# Editing a minibinder against an actinomycete N-acetyltransferase

The starting design is a 93-residue minibinder that sets its first helix and three strands against an N-acetyltransferase from Actinomycetes. The structures and binding effects described here all come from computation, and none is a laboratory measurement.

Target sequence: MEQGEPVELDVRDDPSRFRYEGCVGPDLAGFIQYAGMQGARVFIHTEVDPAFEGKGVGGRLVQGSLDDLRARGLGVVPRCPFVKSWIERHPEYADLVREG

Starting design: QRYYDYFEKQFKILKEKGLPALFFWIEENEGKYYVMLYLFLPEKGKSPEEGMYVYSFEAEFDTKEEAEKAYEEFRKEFEKEAKRLIKEWLKSQ

Computed backbone of the complex, before any changes:
């Protein structure tokens, strides 16, 4: 595979659906379902649309979501196994982890 | 399994009515299978986006078959406890 421009994933919080959404242009490529706690978000499920599999969407969605939490002074309770495994491989995000 | 509609329906009820939400599913990650059972109870005086009590049960299995068998048993037990917790929560509102 030729190394080119990364797929642009726009990661945004949608509190009306209790999820972070990752969009490629107008298309919803994936989401992280959460519940809100005081000072934190409990991440419970990560899903990538089959049309976007194999493009690194899941990892970018986690990273973008965690970056947003940090910017807002919020922590994460990573109950979702995908997110938990991702954080284990990216220890620069470990300081966000809270006990839920 | 994909639980997209299930999550959306339950969170809509929680947001619109301030009522508990239950989520039961099997998650796969890196060759392991996880029974995921969750109850969310909105915290009095806080918006549902920021204040919830979370009660959960999670268990890891090596195979999908083991997880599916365990799911039915654990779900039934969790639902009994969840109903009790919801009744207590209603009295406290």
């Amino acid at each position: 595979m030729e190394q080119g421009e990364p797929v642009e994933l726009d990661v945004r919080d949608d509190p009306s659906r209790f999820r972070y959404e990752g969009c490629v242009g107008p298309d919803l490529a994936g989401f992280i379902q959460y519940a809100g706690m005081q000072g934190a978000r409990v991440f419970i499920h990560t899903e990538v649309d089959p049309a976007f599999e194999g493009k690194g969407v899941g990892g970018r969605l986690v990273q973008g979501s965690l970056d947003d939490l940090r910017a807002r002074g919020l922590g994460v309770v990573p109950r979702c196994p995908f997110v938990k495994s991702w954080i284990e491989r990216h220890p620069e995000y470990a300081d966000l982890v809270r006990e839920g | 399994q994909r639980y997209y509609d299930y999550f959306e329906k339950q969170f809509k009820i929680l947001k619109e009515k301030g009522l508990p939400a239950l989520f039961f599913w099997i998650e796969e990650n890196e060759g392991k299978y996880y029974v995921m059972l969750y109850l969310f109870l909105p915290e009095k005086g806080k918006s549902p986006e920021e204040g919830m009590y979370v009660y959960s049960f999670e268990a890891e299995f090596d195979t999908k078959e083991e997880a599916e068998k365990a799911y039915e048993e654990f779900r039934k037990e969790f639902e009994k406890e969840a109903k009790r917790l919801i009744k207590e929560w209603l009295k406290s509102q």

The binder's helix lays Tyr4, Phe7 and Phe11 across the target's strands, from Arg19 and Phe31 to Gln33 and Phe18. Binder Trp25, Tyr38 and Phe40 gather around target Ile44, while Met52 makes a backbone hydrogen bond with target Gly36. To one side, binder Glu27, Asn29 and Tyr34 meet the target helix at Pro81.

Each step edits the current lead, the best design so far, and is compared with it.

## Step 1: Asn29His

Following Asn29His, the binder is predicted to hold the target about as strongly as before. On the binder's first strand, Asn29 packs against target Pro81 and Phe82 and hydrogen-bonds to Ser85 and the Pro81 backbone. Histidine gives up the backbone bond but keeps the rest and also rests against Ser85. The trade appears even, and the starting design remains the current lead.

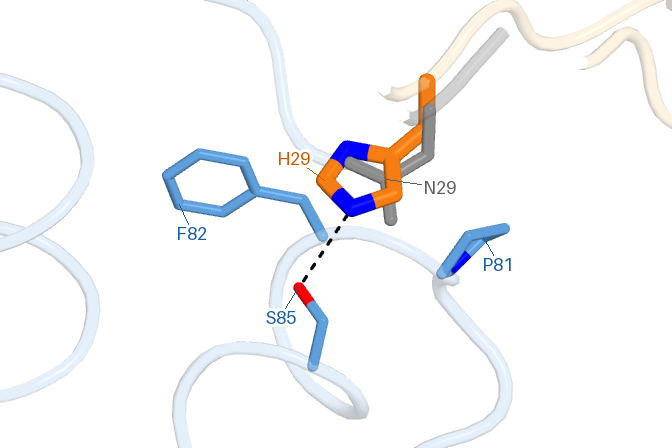
Asn29His beside target Pro81, Phe82 and Ser85, with the old side chain in gray, the new one in orange and target residues in blue. In every panel, a dashed line is a polar contact in that particular model; the discussion ignores those that don't recur across predictions.

## Step 2: Asn29Arg

With Asn29Arg, predicted binding is greatly reduced. The model cannot place this variant with confidence, so there are no reliable new contacts to compare. Perhaps a long, charged side chain fits poorly against the target helix, where the more compact asparagine and histidine both settle. Asn29 stays.

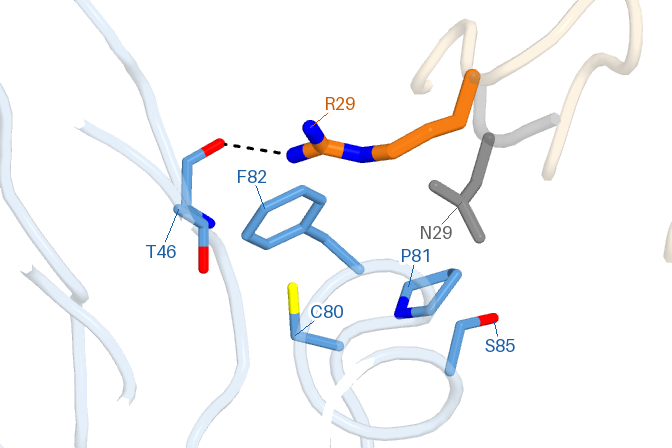
Asn29Arg with target Thr46, Cys80, Pro81, Phe82 and Ser85.

## Step 3: Trp25Asn

Trp25Asn is expected to disfavor complex formation strongly. The first-strand tryptophan packs against target Ile44, whereas asparagine hydrogen-bonds to target His45. Binder Met36 gains contact with target Pro81, but Phe7, Phe11 and Glu27 each lose some packing. A small amide seems a poor replacement for a broad ring that covers a hydrophobic residue and may support its neighbors. The edit is dropped.

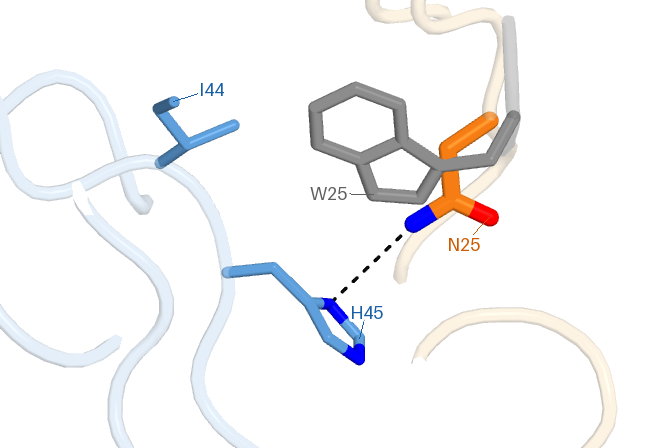
Trp25Asn with target Ile44 and His45.

## Step 4: Phe7Ile

Consider Phe7Ile, which lowers the predicted affinity. From the binder's helix, Phe7 spans target Gln33, Ile44 and His45, while isoleucine reaches only Gln33. Both side chains are hydrophobic, which suggests that the ring's reach and flat shape matter here. Phe7 stays.

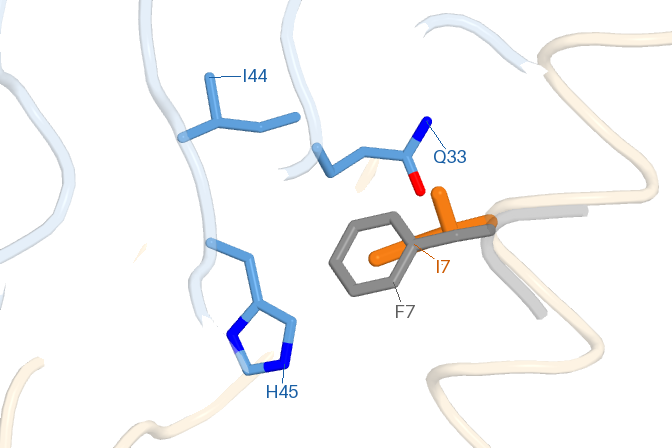
Phe7Ile with target Gln33, Ile44 and His45.

## Step 5: Met36Phe

For Met36Phe, the computed affinity is compromised. Met36, on the binder's second strand, only grazes target Ile44, Arg79 and Pro81. Phenylalanine packs against Pro81, but binder Asn29 loses its hydrogen bonds to the Pro81 backbone and Ser85. The rigid ring may win its contact by disturbing the fit nearby, and it is not kept.

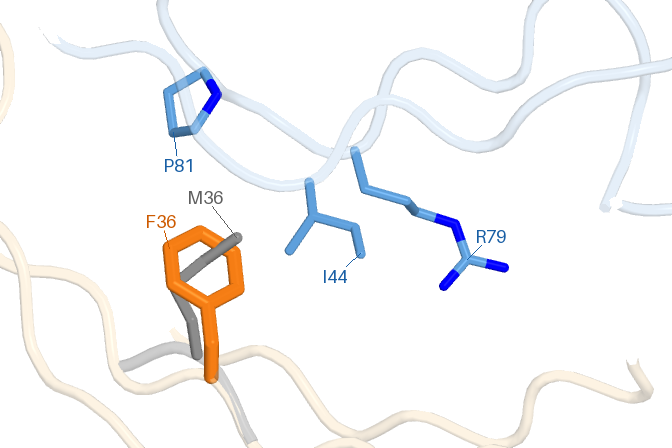
Met36Phe with target Ile44, Arg79 and Pro81.

## Step 6: Phe7Gln

With Phe7Gln, modelled binding deteriorates sharply. The ring's packing on target Gln33, Ile44 and His45 disappears, and glutamine finds no lasting partner. Binder Glu8 gains a salt bridge to target Arg19, while Tyr4 stops packing on that arginine and Asn29 loses its bond to target Ser85. A flexible polar side chain apparently cannot fill the ring's role, so the lead is unchanged.

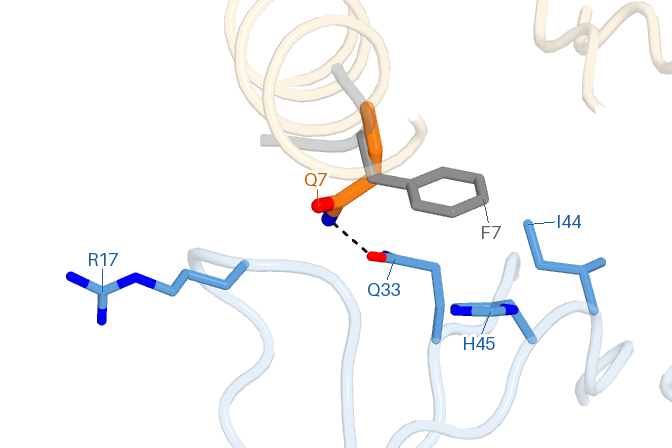
Phe7Gln with target Arg17, Gln33, Ile44 and His45.

## Step 7: Glu27Gln

Following Glu27Gln, the binder is predicted to bind more weakly. At this first-strand position, both side chains hydrogen-bond to target His45 and pack against Pro81, so the contacts do not explain the difference. A charged carboxylate may be the better partner for histidine. Glu27 stays.

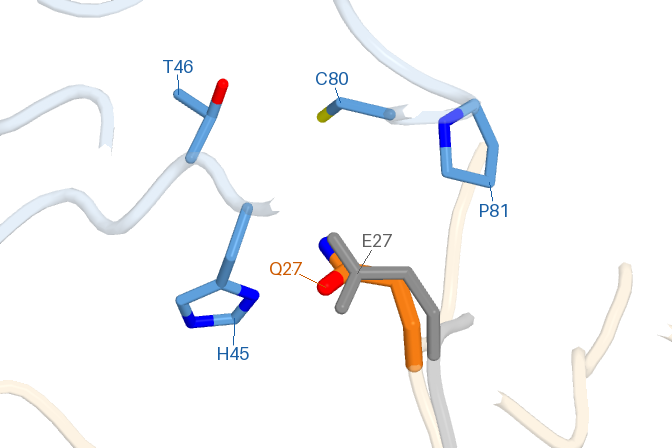
Glu27Gln with target His45, Thr46, Cys80 and Pro81.

## Step 8: Tyr38Phe

After Tyr38Phe, predicted binding is enhanced. This second-strand ring packs against target Ile44 and Arg79 both before and after, so the contacts offer no direct explanation. Tyrosine's hydroxyl has no hydrogen bond to the target, and removing it may avoid the cost of burying an unpaired polar group. The Phe38 design becomes the current lead.

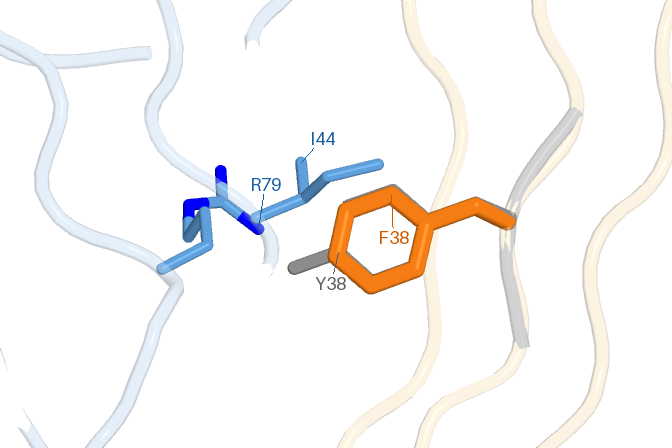
Tyr38Phe with target Ile44 and Arg79.

## Step 9: Val54Met

Val54Met likely favors complex formation, according to the model. On the binder's third strand, valine packs against target Met37, and methionine packs against target Val42 instead. The longer, flexible side chain plausibly reaches a hydrophobic spot that valine cannot. The current lead now carries Tyr38Phe/Val54Met.

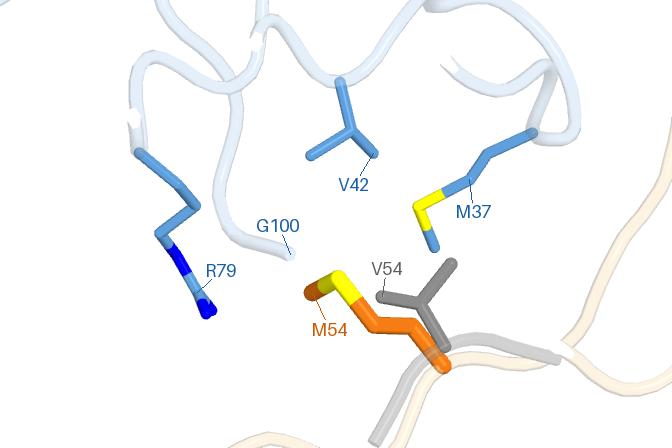
Val54Met with target Met37, Val42, Arg79 and Gly100.

## Step 10: Phe11Glu

Take Phe11Glu: relative to the current lead, expected affinity falls steeply. In the lead, this helix residue packs against target Phe18, Gln33 and Ala35. Glutamate still touches Phe18 and Gln33, hydrogen-bonds to the latter and reaches target Arg17, but leaves Ala35. The new bond probably cannot repay the cost of putting a charge on a largely nonpolar patch. Phe11 stays.

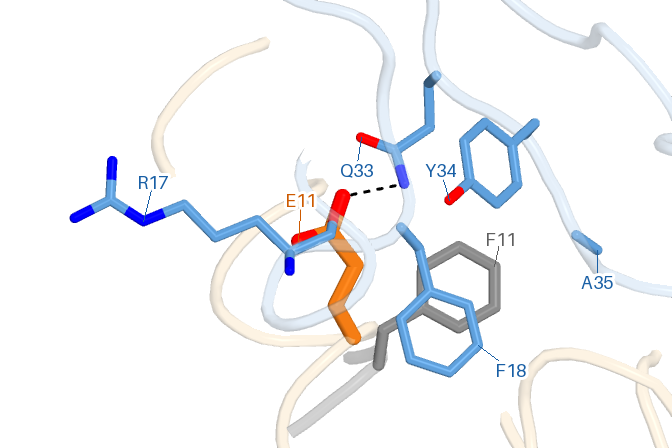
Phe11Glu with target Arg17, Phe18, Gln33, Tyr34 and Ala35.

## Step 11: Lys15Glu

Lys15Glu leaves the predicted affinity compromised. Either side chain packs against target Phe18 from the binder's helix, but other contacts shift. Binder Phe11 gains target Ile44, while Glu50 loses its backbone bond to target Gln38 and Met52 comes away from Phe18. Reversing the charge may unsettle the binder's nearby loop, which already holds Glu49 and Glu50. The edit is set aside.

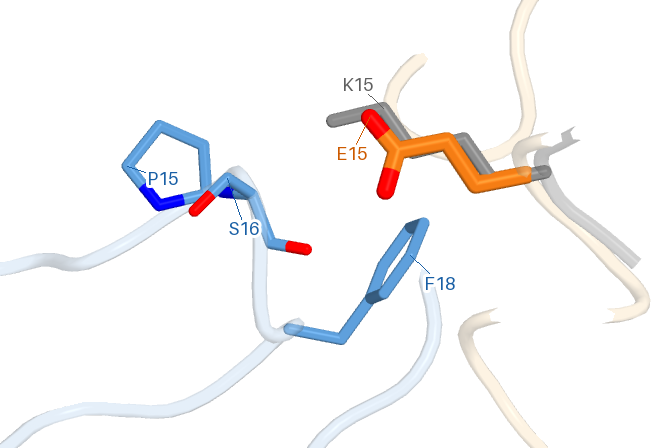
Lys15Glu with target Pro15, Ser16 and Phe18.

## Step 12: Glu49Asp

With Glu49Asp, computed binding deteriorates. Glu49, in a binder loop, packs against target Pro15 and Phe18, whereas the shorter aspartate merely brushes Phe18 and Gly36. Farther off, binder Gln1 loses packing that it has in the current lead, and Tyr4 loses its hydrogen bond to target Arg19. Since the charge is the same, length is the likely issue. Glu49 stays.

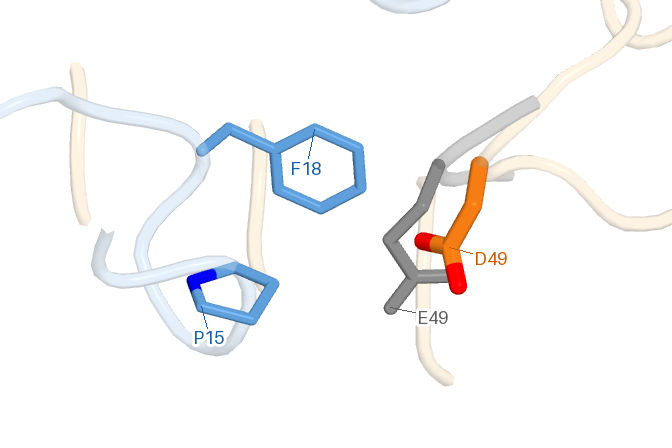
Glu49Asp with target Pro15 and Phe18.

## Step 13: Phe38Ala

Following Phe38Ala, the binder is expected to bind far more weakly. Alanine makes no stable contact where the ring lay against target Ile44 and Arg79. Contacts also shift at the binder's N-terminus, where Arg2 gains a salt bridge to target Glu47 and Gln1 loses packing. Read alongside step 8, this suggests that the site needs the ring's bulk and does better without a hydroxyl. Phe38 stays.

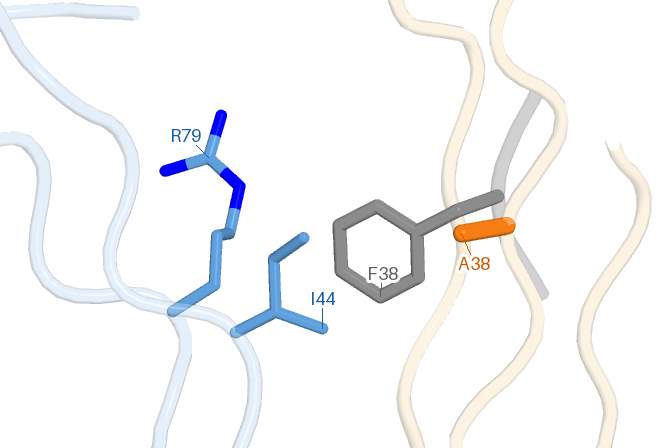
Phe38Ala with target Ile44 and Arg79.

## Step 14: Phe11Lys

After Phe11Lys, modelled binding is much reduced. Lysine packs against target Arg17 and Phe18 and hydrogen-bonds to the Arg17 backbone, but gives up the ring's contacts with Gln33 and Ala35. Binder Pro48 gains a backbone bond to target Gly36, while Tyr3 and Tyr4 lose hydrogen bonds. With both charges faring badly, this position seems to call for a nonpolar side chain. The lead is unchanged.

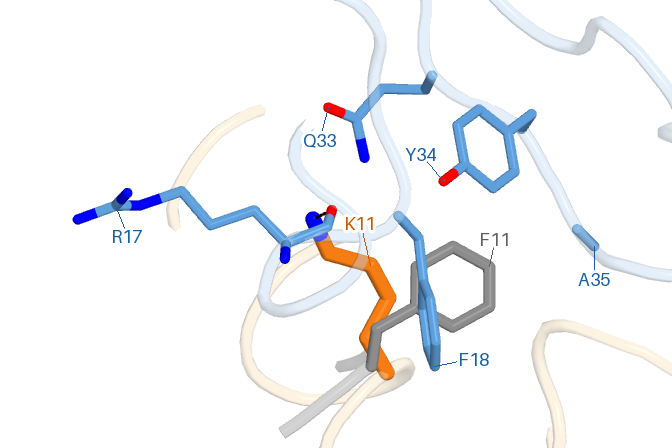
Phe11Lys with target Arg17, Phe18, Gln33, Tyr34 and Ala35.

## Step 15: Tyr4Val

Tyr4Val likely leaves complex formation about the same in the model. Early in the binder's helix, tyrosine hydrogen-bonds to target Arg19 and packs against Arg19, Leu28 and Phe31. Valine keeps only the Phe31 packing and adds a backbone bond to target Glu47, while binder Gln1 and Arg2 lose contacts and Phe11 gains target Ile44. The tyrosine's contacts appear replaceable, but with no clear gain, Tyr4 stays.

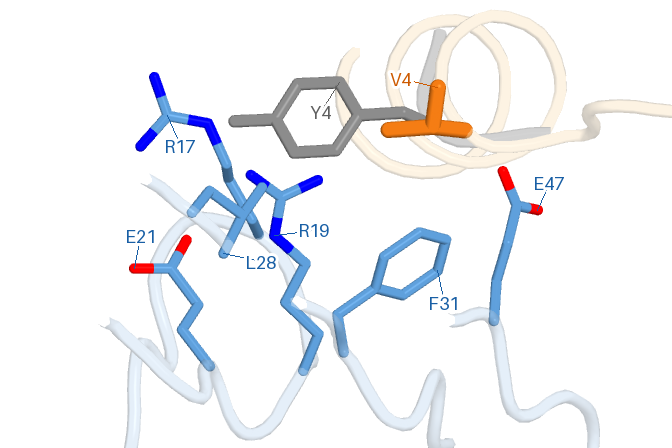
Tyr4Val with target Arg17, Arg19, Glu21, Leu28, Phe31 and Glu47.

## Step 16: Phe7Ser

Consider Phe7Ser, for which the predicted affinity is lowered. Serine keeps no dependable hold on target Gln33, Ile44 or His45. Binder Phe11 picks up Ile44, but Gln1 and Arg2 lose contacts. As with isoleucine and glutamine, the likely problem is the loss of a ring that spans the patch. Phe7 stays.

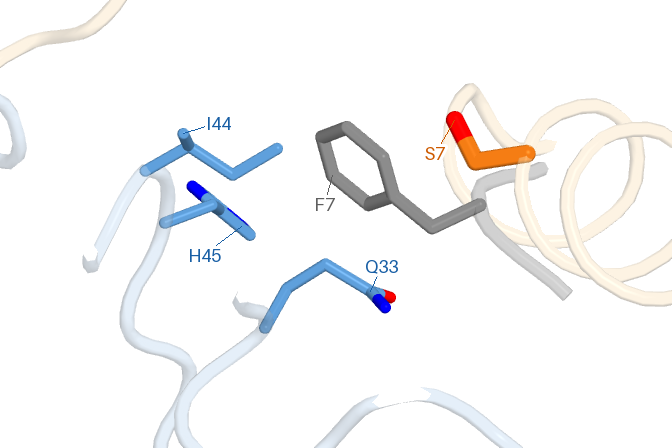
Phe7Ser with target Gln33, Ile44 and His45.

## Step 17: Tyr3Lys

For Tyr3Lys, expected affinity is compromised. Just ahead of the binder's helix, Tyr3 packs against target His45 and bonds through its backbone to Glu47. Lysine hardly meets Glu47 despite its opposite charge, and binder Gln1 and Arg2 lose contacts too. The ring may help hold the N-terminus against the target, and it is retained.

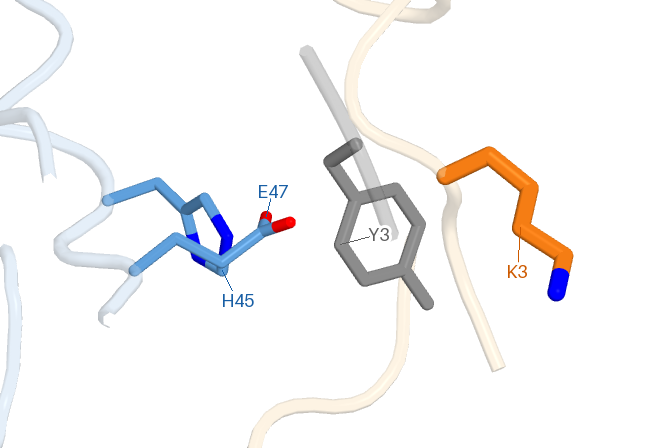
Tyr3Lys with target His45 and Glu47.

## Step 18: Phe11Tyr

With Phe11Tyr, predicted binding deteriorates. Tyrosine keeps the packing on target Phe18 and Gln33 and hydrogen-bonds to the backbone of target Tyr34, but loses Ala35. Binder Glu8 also stops packing on target Arg17. The loss is milder than with either charged residue, suggesting that the ring helps but the patch disfavors an added polar group. Phe11 stays.

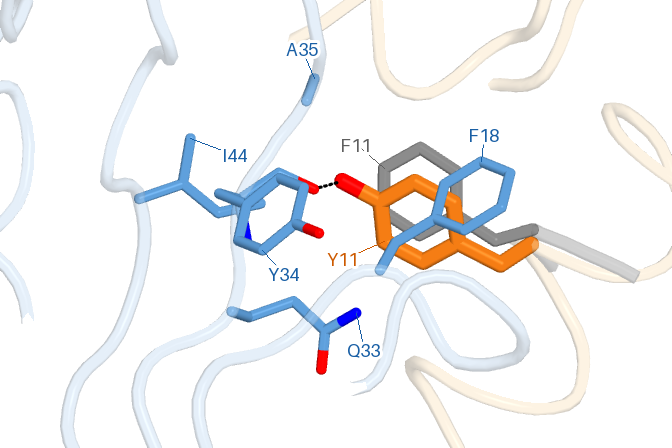
Phe11Tyr with target Phe18, Gln33, Tyr34, Ala35 and Ile44.

## What the predictions favor

The best design is Tyr38Phe/Val54Met. It is predicted to bind far better than the start, and its interface is modelled with confidence.

Final design: QRYYDYFEKQFKILKEKGLPALFFWIEENEGKYYVMLFLFLPEKGKSPEEGMYMYSFEAEFDTKEEAEKAYEEFRKEFEKEAKRLIKEWLKSQ

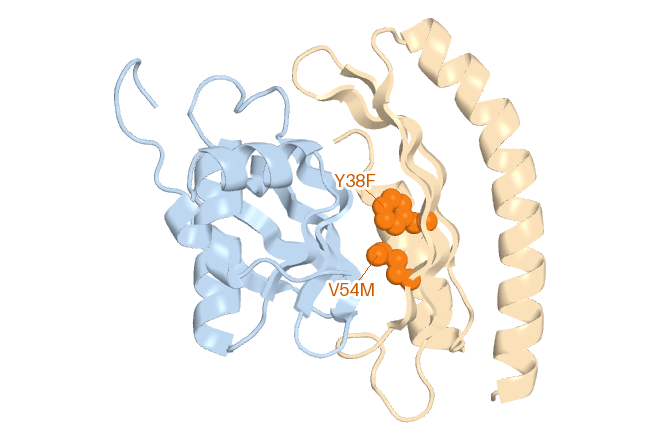
The whole final complex, with the target in pale blue, the binder in pale orange and the side chains that differ from the start as orange spheres.

The predictions favor aromatic cover over the target's strands. Binder Phe7, Trp25 and Phe38 surround target Ile44, and Phe11 lies on target Phe18, Gln33 and Ala35. At binder positions 11 and 38, phenylalanine does better than tyrosine. At position 54, methionine reaching target Val42 does better than valine.

Around that center, the model prefers binder Tyr3 and Glu27 at target His45, and Lys15 and the full length of Glu49 at target Phe18. Binder position 29 accepts asparagine or histidine beside the target helix, and position 4 accepts tyrosine or valine.

The edits to avoid, by these predictions, are shrinking the central rings, putting a charge at binder position 11, and introducing arginine at 29 or phenylalanine at 36. At positions 11 and 25, a new hydrogen bond does not make up for lost packing.